Designing a minibinder against an HxlR family regulator

The target is an HxlR family transcriptional regulator from Bacteroidota. The site considered here combines helices, strands and loops, mixing charged side chains with nonpolar ones.

Target sequence: MSKVKVSSTNFANKRALSDECSEVYAANIIGGQWSLAIVSWLINGKLRFGQLKKLMPGITERMLTLQLRKLEENHIVTRTVYAEIPPRVEYELTPIGYDLKPIIKHLEIWGDKHKNLSATPTSL

Starting binder, 65 residues: PRWSRGERIRKNPPYRPPSPELVRELAAWLRENPQSPGERNDIIDDFAMAGILEAADLVRRELAR

Co-folded model of the target and the binder:
Amino acid sequence: MSKVKVSSTNFANKRALSDECSEVYAANIIGGQWSLAIVSWLINGKLRFGQLKKLMPGITERMLTLQLRKLEENHIVTRTVYAEIPPRVEYELTPIGYDLKPIIKHLEIWGDKHKNLSATPTSL
Amino acid sequence: PRWSRGERIRKNPPYRPPSPELVRELAAWLRENPQSPGERNDIIDDFAMAGILEAADLVRRELAR
């Protein structure tokens, strides 16, 4: 019997859930404050790295780099390099990335409703 | 221009270490084109995002020479 548990079952279970549940799969791609914020800002057009950094106070250069790479690898964002000296780099949503626009709008609506509930003092 | 042989516009180019020649060109450009320290960092960040891994550190070291 060679089929023995060799690796962590938590690791295997995480992949299996993503394969079986599309919303978990999607959350693994766009989940987290930085990924959603990047997509939200790019809805209005292309931006450079420094512009995105200024729009998201508190993000480090390293974190923004990692998030942009993740979004690029998942085909949400296109990174366009203008090969000049100095090079100019712009980010914009792909067509698939723009499909997130209504989803983000619904997340915004839900989030606003929940924040108001959490901030409202308990009446009576 | 050095990149006129290929496409001047590249979508999702691979991340690659820079050549020593490119690092020197970027540093020379920064010396020839005065900028504030904040503007310089923005430009160096764009080098890194162009797929030139570790370019920020390499360019800063070249400028310090």

All structures and binding effects described here are computed, and only experiments could confirm them. Each mutant carries one or more swaps in the binder and is compared with the baseline, the best design so far. The starting binder has no reliable placement on the target, so its contacts are unknown.

Mutant 1. The swaps p.Lys11Glu/p.Pro13Asp put acids in the binder's strand and the following loop, where neither old residue has a known partner. The pair is predicted to be harmful and is dropped. The binder's placement stays uncertain, so no contact explains the result.

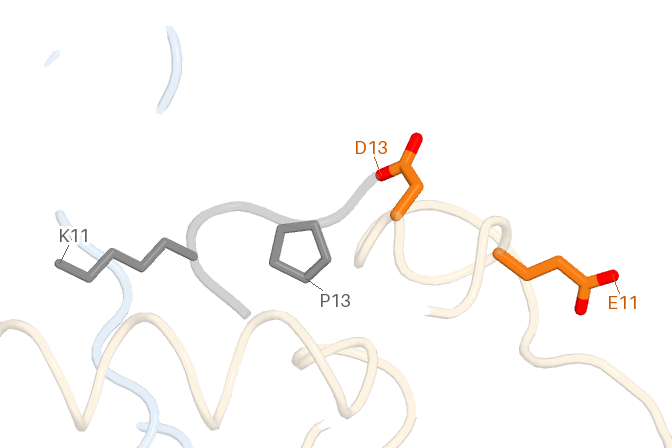
The swaps p.Lys11Glu/p.Pro13Asp, with the old binder laid onto the new pose, old side chains gray and new ones orange; target residues, blue in close-ups, are too distant to draw here. These views use one predicted model apiece and draw its polar contacts as dashes; some don't hold up in repeat predictions, and the text doesn't count them.

Mutant 2. In p.Tyr15Asp/p.Trp29Val, aromatic residues with unknown contacts are removed from a loop and the first helix. This is predicted to be harmful. No dependable pose emerges, though losing two large rings may remove surface useful for folding or binding.

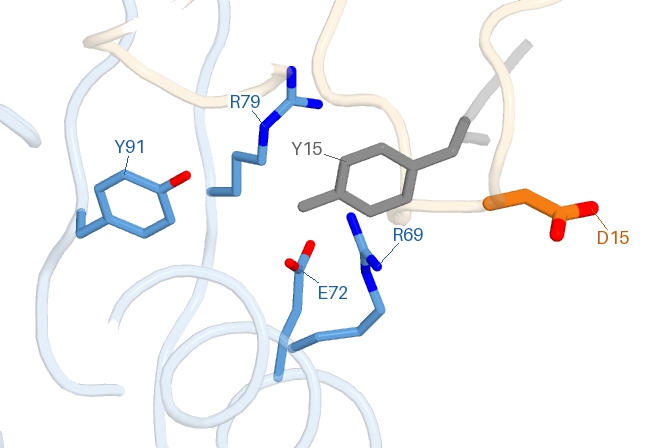
The swap p.Tyr15Asp with target Arg69, Glu72, Arg79 and Tyr91.

Mutant 3. On the second helix, p.Asp42Met replaces an acid of unknown role with a flexible nonpolar chain. It is predicted to be harmless but brings no gain, so the baseline stands. The binding arrangement remains unresolved.

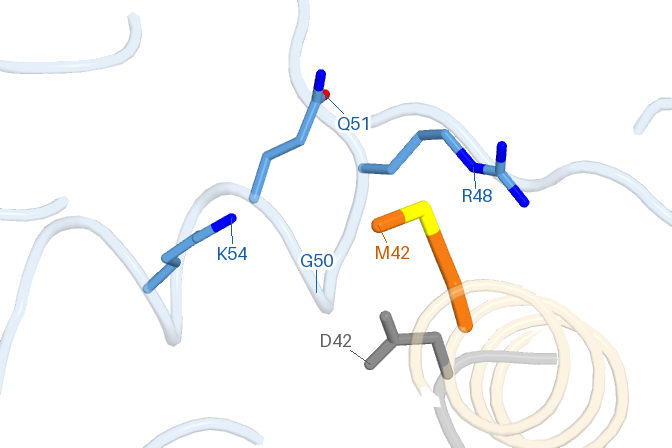
The swap p.Asp42Met with target Arg48, Gly50, Gln51 and Lys54.

Mutant 4. The single swap p.Pro13His changes a loop proline with no assigned contacts. The predicted effect is harmful. Histidine cannot be placed with confidence either, but proline restricts the backbone, and the loop may need that stiffness.

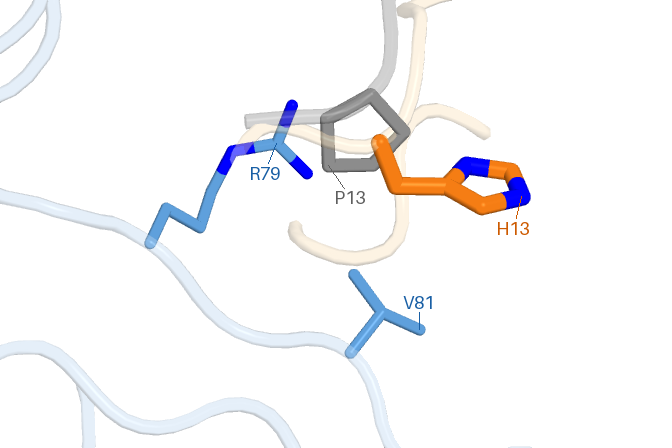
The swap p.Pro13His with target Arg79 and Val81.

Mutant 5. With p.Ile9Thr/p.Pro13Ile/p.Glu25Asp, the strand, loop and first helix each lose a residue whose partners are unknown. The combination is predicted to be harmful, and the pose stays unsettled. All three replacements of binder Pro13 accompany a setback, which fits a role for its ring, although the other swaps here could contribute.

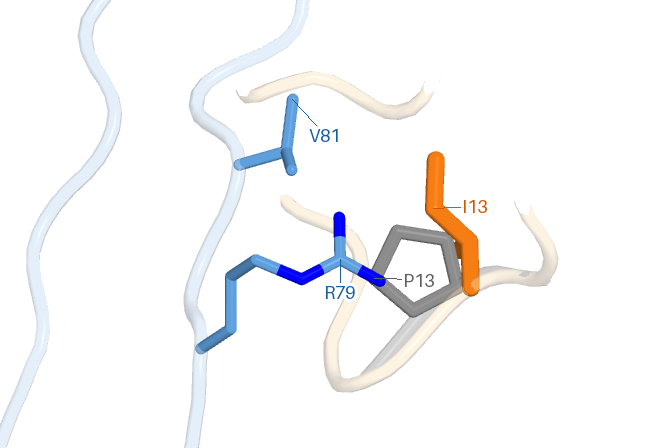
The swap p.Pro13Ile with target Arg79 and Val81.

Mutant 6. Near the binder's N terminus, p.Trp3Arg/p.Glu7Leu replaces two loop residues without established contacts and makes the net charge more positive. The change is predicted to be neutral and is not kept. It yields no trustworthy interface.

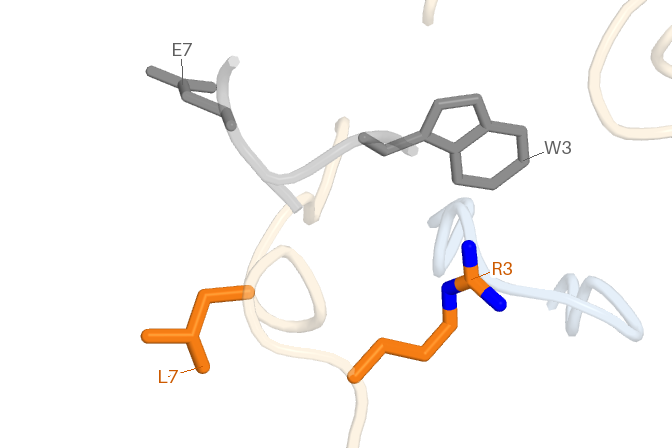
The swaps p.Trp3Arg/p.Glu7Leu, with the old binder laid onto the new pose and no target residue near enough to draw.

Mutant 7. The swap p.Phe47Asp trades a ring on the second helix, its partners undetermined, for a short acid. It is predicted to be harmful. Contacts remain uncertain, but aspartate is poor at both helix formation and nonpolar packing, and either could matter.

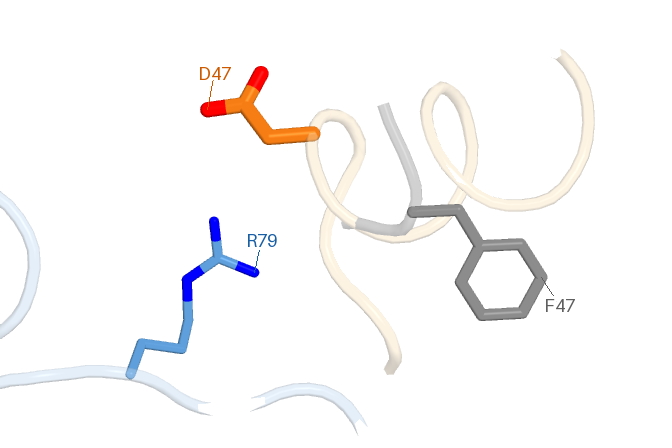
The swap p.Phe47Asp with target Arg79, the old binder laid onto the new pose.

Mutant 8. In p.Arg10Leu/p.Asn12Val/p.Leu53Ile, branched nonpolar side chains enter the strand, loop and third helix, at positions with no known contacts. Together they are predicted to be harmful. There is no reliable interface to interpret, and no one swap can be blamed.

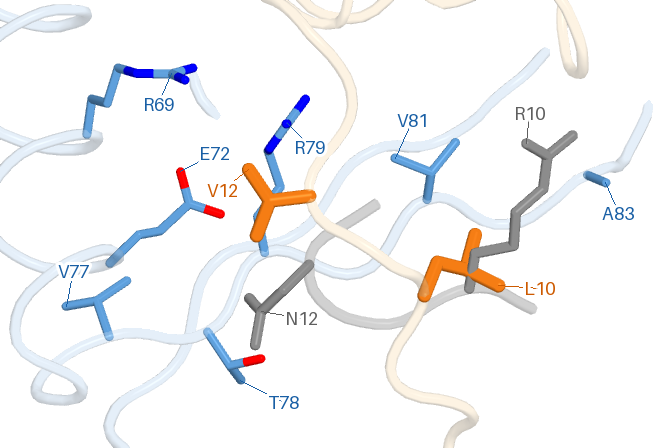
The swaps p.Arg10Leu/p.Asn12Val with target residues including Glu72, Thr78, Arg79 and Val81.

Mutant 9. The swap p.Asn12Trp puts a bulky ring in place of a small loop amide with no defined partner. The prediction is that this is harmful. Placement is still doubtful, though the loop may prefer asparagine's size or hydrogen bonding.

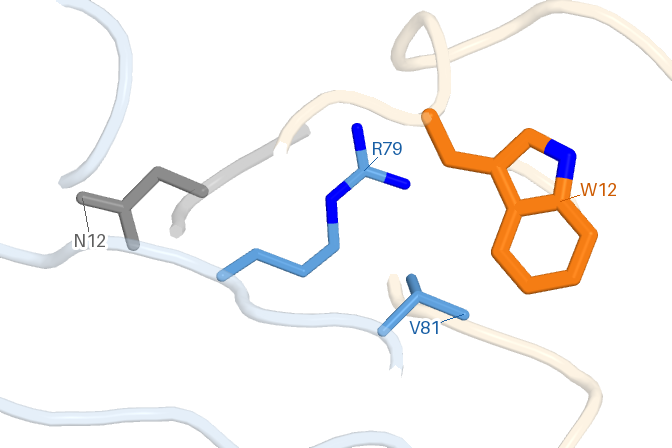
The swap p.Asn12Trp with target Arg79 and Val81, the old binder laid onto the new pose.

Mutant 10. In the strand, p.Ile9Tyr exchanges an isoleucine of unknown contacts for an aromatic residue. It is predicted to be harmless, with no advantage, and isoleucine stays. The pose is unresolved, but both residues suit strands, which may explain the tolerance.

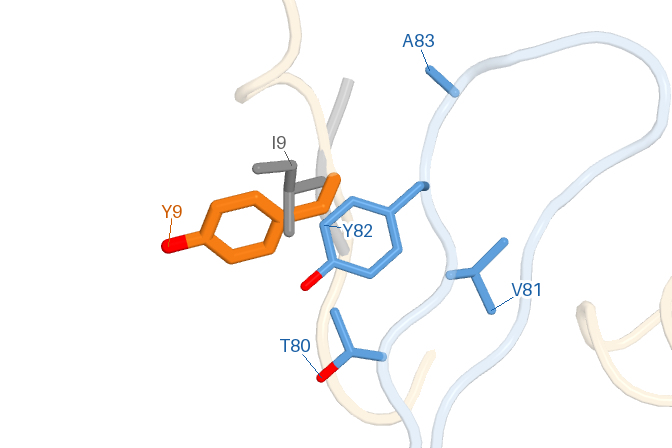
The swap p.Ile9Tyr with target Thr80, Val81, Tyr82 and Ala83.

Mutant 11. The swaps p.Asn12Tyr/p.Asp46Glu enlarge a loop residue and lengthen an acid on the second helix, neither with known partners. This mutant is predicted to be harmful and has no settled placement. Valine, tryptophan and tyrosine at binder position 12 all appear in poorer designs, suggesting a preference for asparagine, although only tryptophan is tested alone.

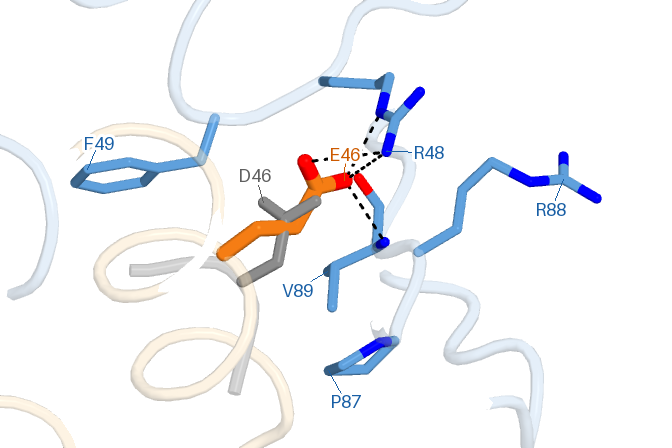
The swap p.Asp46Glu with target Arg48, Phe49, Pro87, Arg88 and Val89.

Mutant 12. In p.Arg10Val/p.Ile52Val/p.Leu53Phe, the strand, a later loop and the third helix change at positions with no known contacts. The combination is predicted to be helpful and becomes the baseline. The binder now takes a definite pose. Its Val10 forms a backbone-to-backbone hydrogen bond with target Val81, its Val52 grazes target Arg69, and its Phe53 rests against target Glu61 and Thr65. Valine's preference for strands may encourage backbone pairing while the ring covers a target helix, but their contributions cannot be separated.

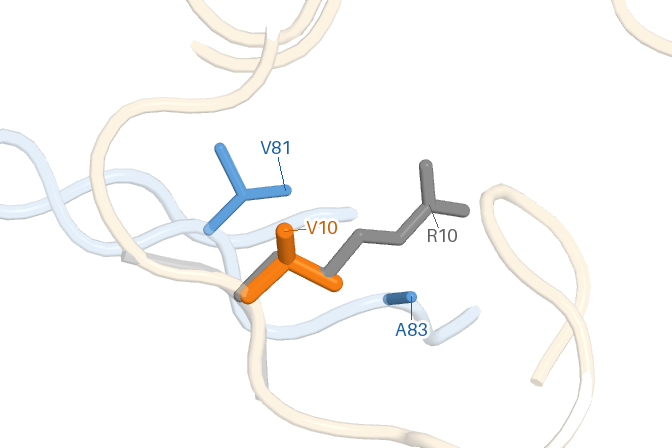
The swap p.Arg10Val with target Val81 and Ala83.

Mutant 13. Both swaps in p.Asp45Leu/p.Ala50Lys lie on the second helix. Binder Asp45 touches target Phe49 and forms a salt bridge with target Lys53, but sits near the like charge of target Glu61. Binder Ala50 touches target Val81, and its backbone hydrogen-bonds to target Arg79. The pair is predicted to be very helpful and is carried forward. Leu45 lies against target Phe49 and Glu61, Lys50 keeps alanine's contacts, and binder Glu7 comes near the like-charged target Glu84. Replacing repulsion with nonpolar packing at position 45 plausibly outweighs the lost salt bridge.

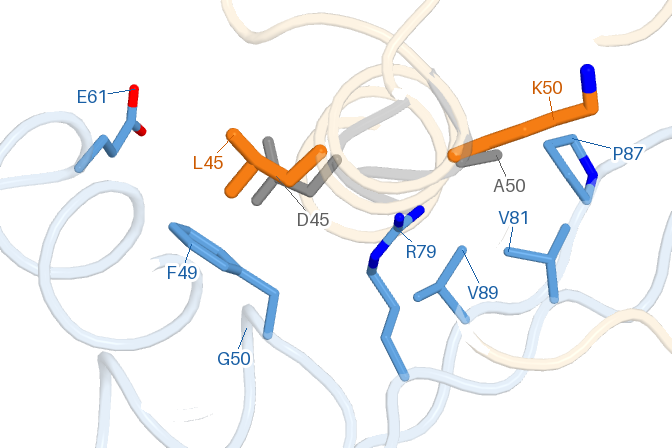
The swaps p.Asp45Leu/p.Ala50Lys with target residues including Phe49, Glu61, Arg79 and Val81.

Mutant 14. The swap p.Lys50Ala removes the lysine that touches target Val81 and bonds through its backbone to target Arg79. This reversal is predicted to be helpful and gives a new baseline. Ala50 retains the Val81 contact but not the hydrogen bond. Elsewhere, target Glu84 gains a salt bridge with binder Arg8 and is no longer close to binder Glu7. A small neutral residue probably fits better than a positive one beside target Arg79. Since only Leu45 now distinguishes this design from mutant 12, it earns the credit for the preceding large gain.

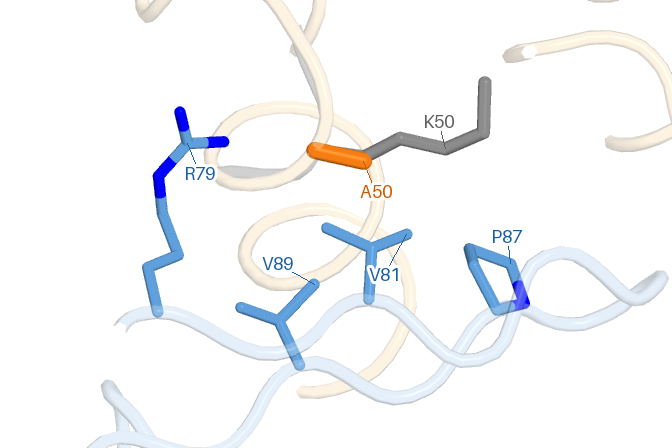
The swap p.Lys50Ala with target Arg79, Val81, Pro87 and Val89.

Mutant 15. On the second helix, p.Met49Tyr replaces a methionine that nestles against target Phe49 and Val89 and makes a backbone hydrogen bond to target Arg79. It is predicted to be very harmful, so methionine stays. Tyrosine keeps the Phe49 and Arg79 contacts but leaves Val89, instead touching and hydrogen-bonding to target Thr65. Binder Tyr15 gains a hydrogen bond to target Arg79, while binder Arg8 loses its salt bridge and binder Phe53 parts from target Arg62. The new hydrogen bonds apparently cannot make up for the fit of a flexible nonpolar chain.

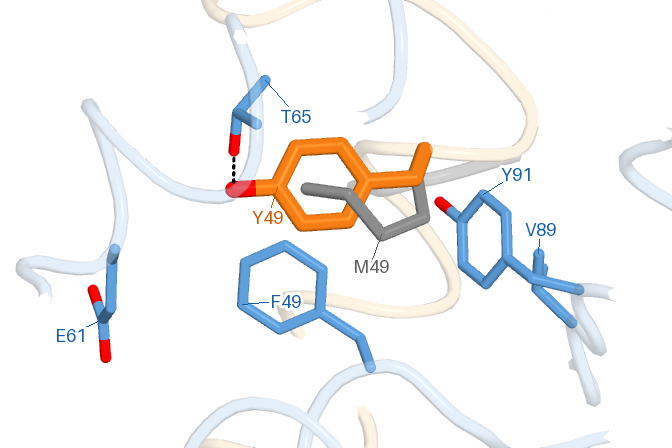
The swap p.Met49Tyr with target Phe49, Glu61, Thr65, Val89 and Tyr91.

Mutant 16. The swaps p.Arg8Lys/p.Phe47His alter two contacts with a target loop. Binder Arg8, just before the strand, pairs backbones with target Ala83 and forms a salt bridge with target Glu84, while binder Phe47 leans on target Pro87. The predicted effect is strongly harmful, and the baseline stands. The backbone bond and proline contact survive, but the salt bridge goes and binder Glu7 again approaches target Glu84. Poorer charge pairing, a more polar ring, or both may be responsible.

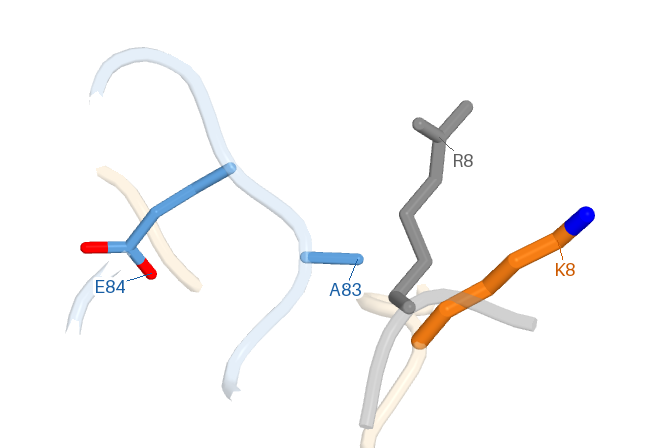
The swap p.Arg8Lys with target Ala83 and Glu84.

Mutant 17. In p.Arg8Pro/p.Ile43Met/p.Phe47Tyr, the same two residues change along with binder Ile43, which touches target Pro86 from the second helix. The set is predicted to be severely harmful and is discarded. The binder can no longer be placed reliably. Proline lacks both arginine's charge and a backbone NH, so it may disrupt pairing with the target, though the other swaps could share the blame.

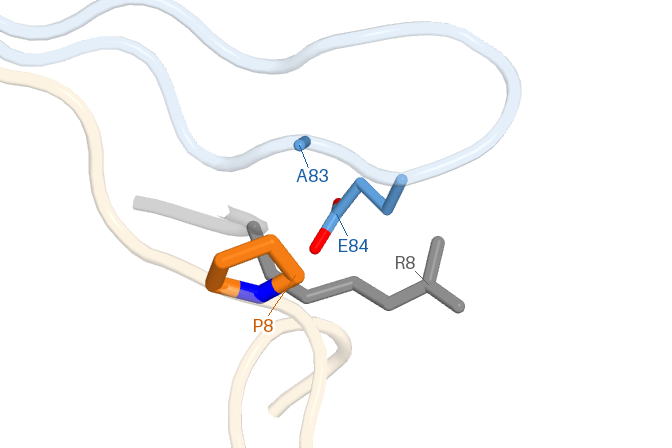
The swap p.Arg8Pro with target Ala83 and Glu84.

Mutant 18. The swap p.Gly51His adds a side chain at the end of the second helix, where glycine makes no lasting target contact. It is predicted to be helpful and is kept. Histidine has no persistent partner on the target either, but binder Tyr15 now meets target Glu72 and hydrogen-bonds to target Arg79. Direct contacts do not explain the gain, which may come from a shift in the binder's own shape.

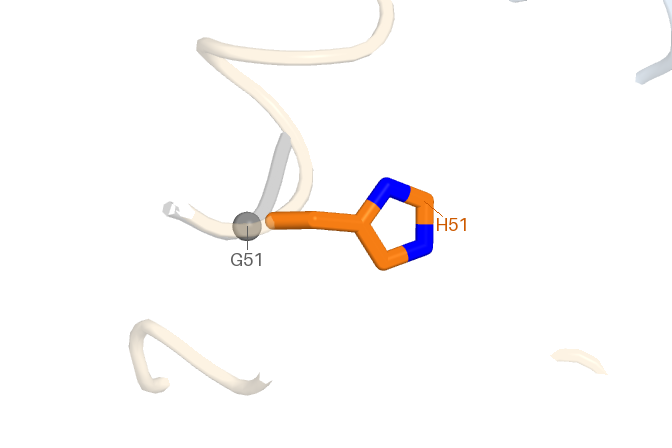
The swap p.Gly51His, with no target residue near enough to draw.

The best design is mutant 18, which carries p.Arg10Val/p.Asp45Leu/p.Gly51His/p.Ile52Val/p.Leu53Phe. It is predicted to be far better than the start, with a confidently modelled interface.

Final sequence: PRWSRGERIVKNPPYRPPSPELVRELAAWLRENPQSPGERNDIILDFAMAHVFEAADLVRRELAR

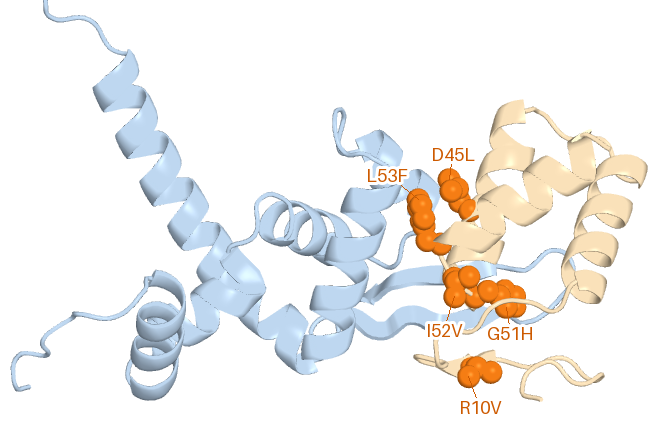
The whole final complex, with the target pale blue, the binder pale orange and side chains that differ from the start as orange spheres.

The predictions favor a binder that pairs with the target's exposed backbone, with binder positions 8, 10 and 12 bonding to target Ala83, Val81 and Arg79, respectively. Arginine, strand-forming valine and small polar asparagine fill these positions, although arginine's salt bridge is not evident in the final model. Beside them, rigid binder Pro13 meets target Arg79 and Val81, and binder Tyr15 offers a ring and hydrogen bonds to target Glu72 and Arg79.

On the binder's helices, the predictions favor nonpolar Leu45 and flexible Met49 against target Phe49, small Ala50 against target Val81, and aromatic Phe53 across target Glu61, Arg62 and Thr65. Binder Leu22, Leu26, Trp29, Ile43 and Phe47 cover the target's nonpolar loop from Ile85 to Pro87, while binder His51 seems to help indirectly. Binder Asp42 and Asp46 form salt bridges with target Lys54 and Arg48, respectively, though their value in this pose is untested.

In the binder, the predictions argue against aspartate at position 45 or 47, tyrosine at 49, lysine at 50, and replacing Asn12 or Pro13. They also disfavor changing Arg8 and Phe47 together, even to similar side chains.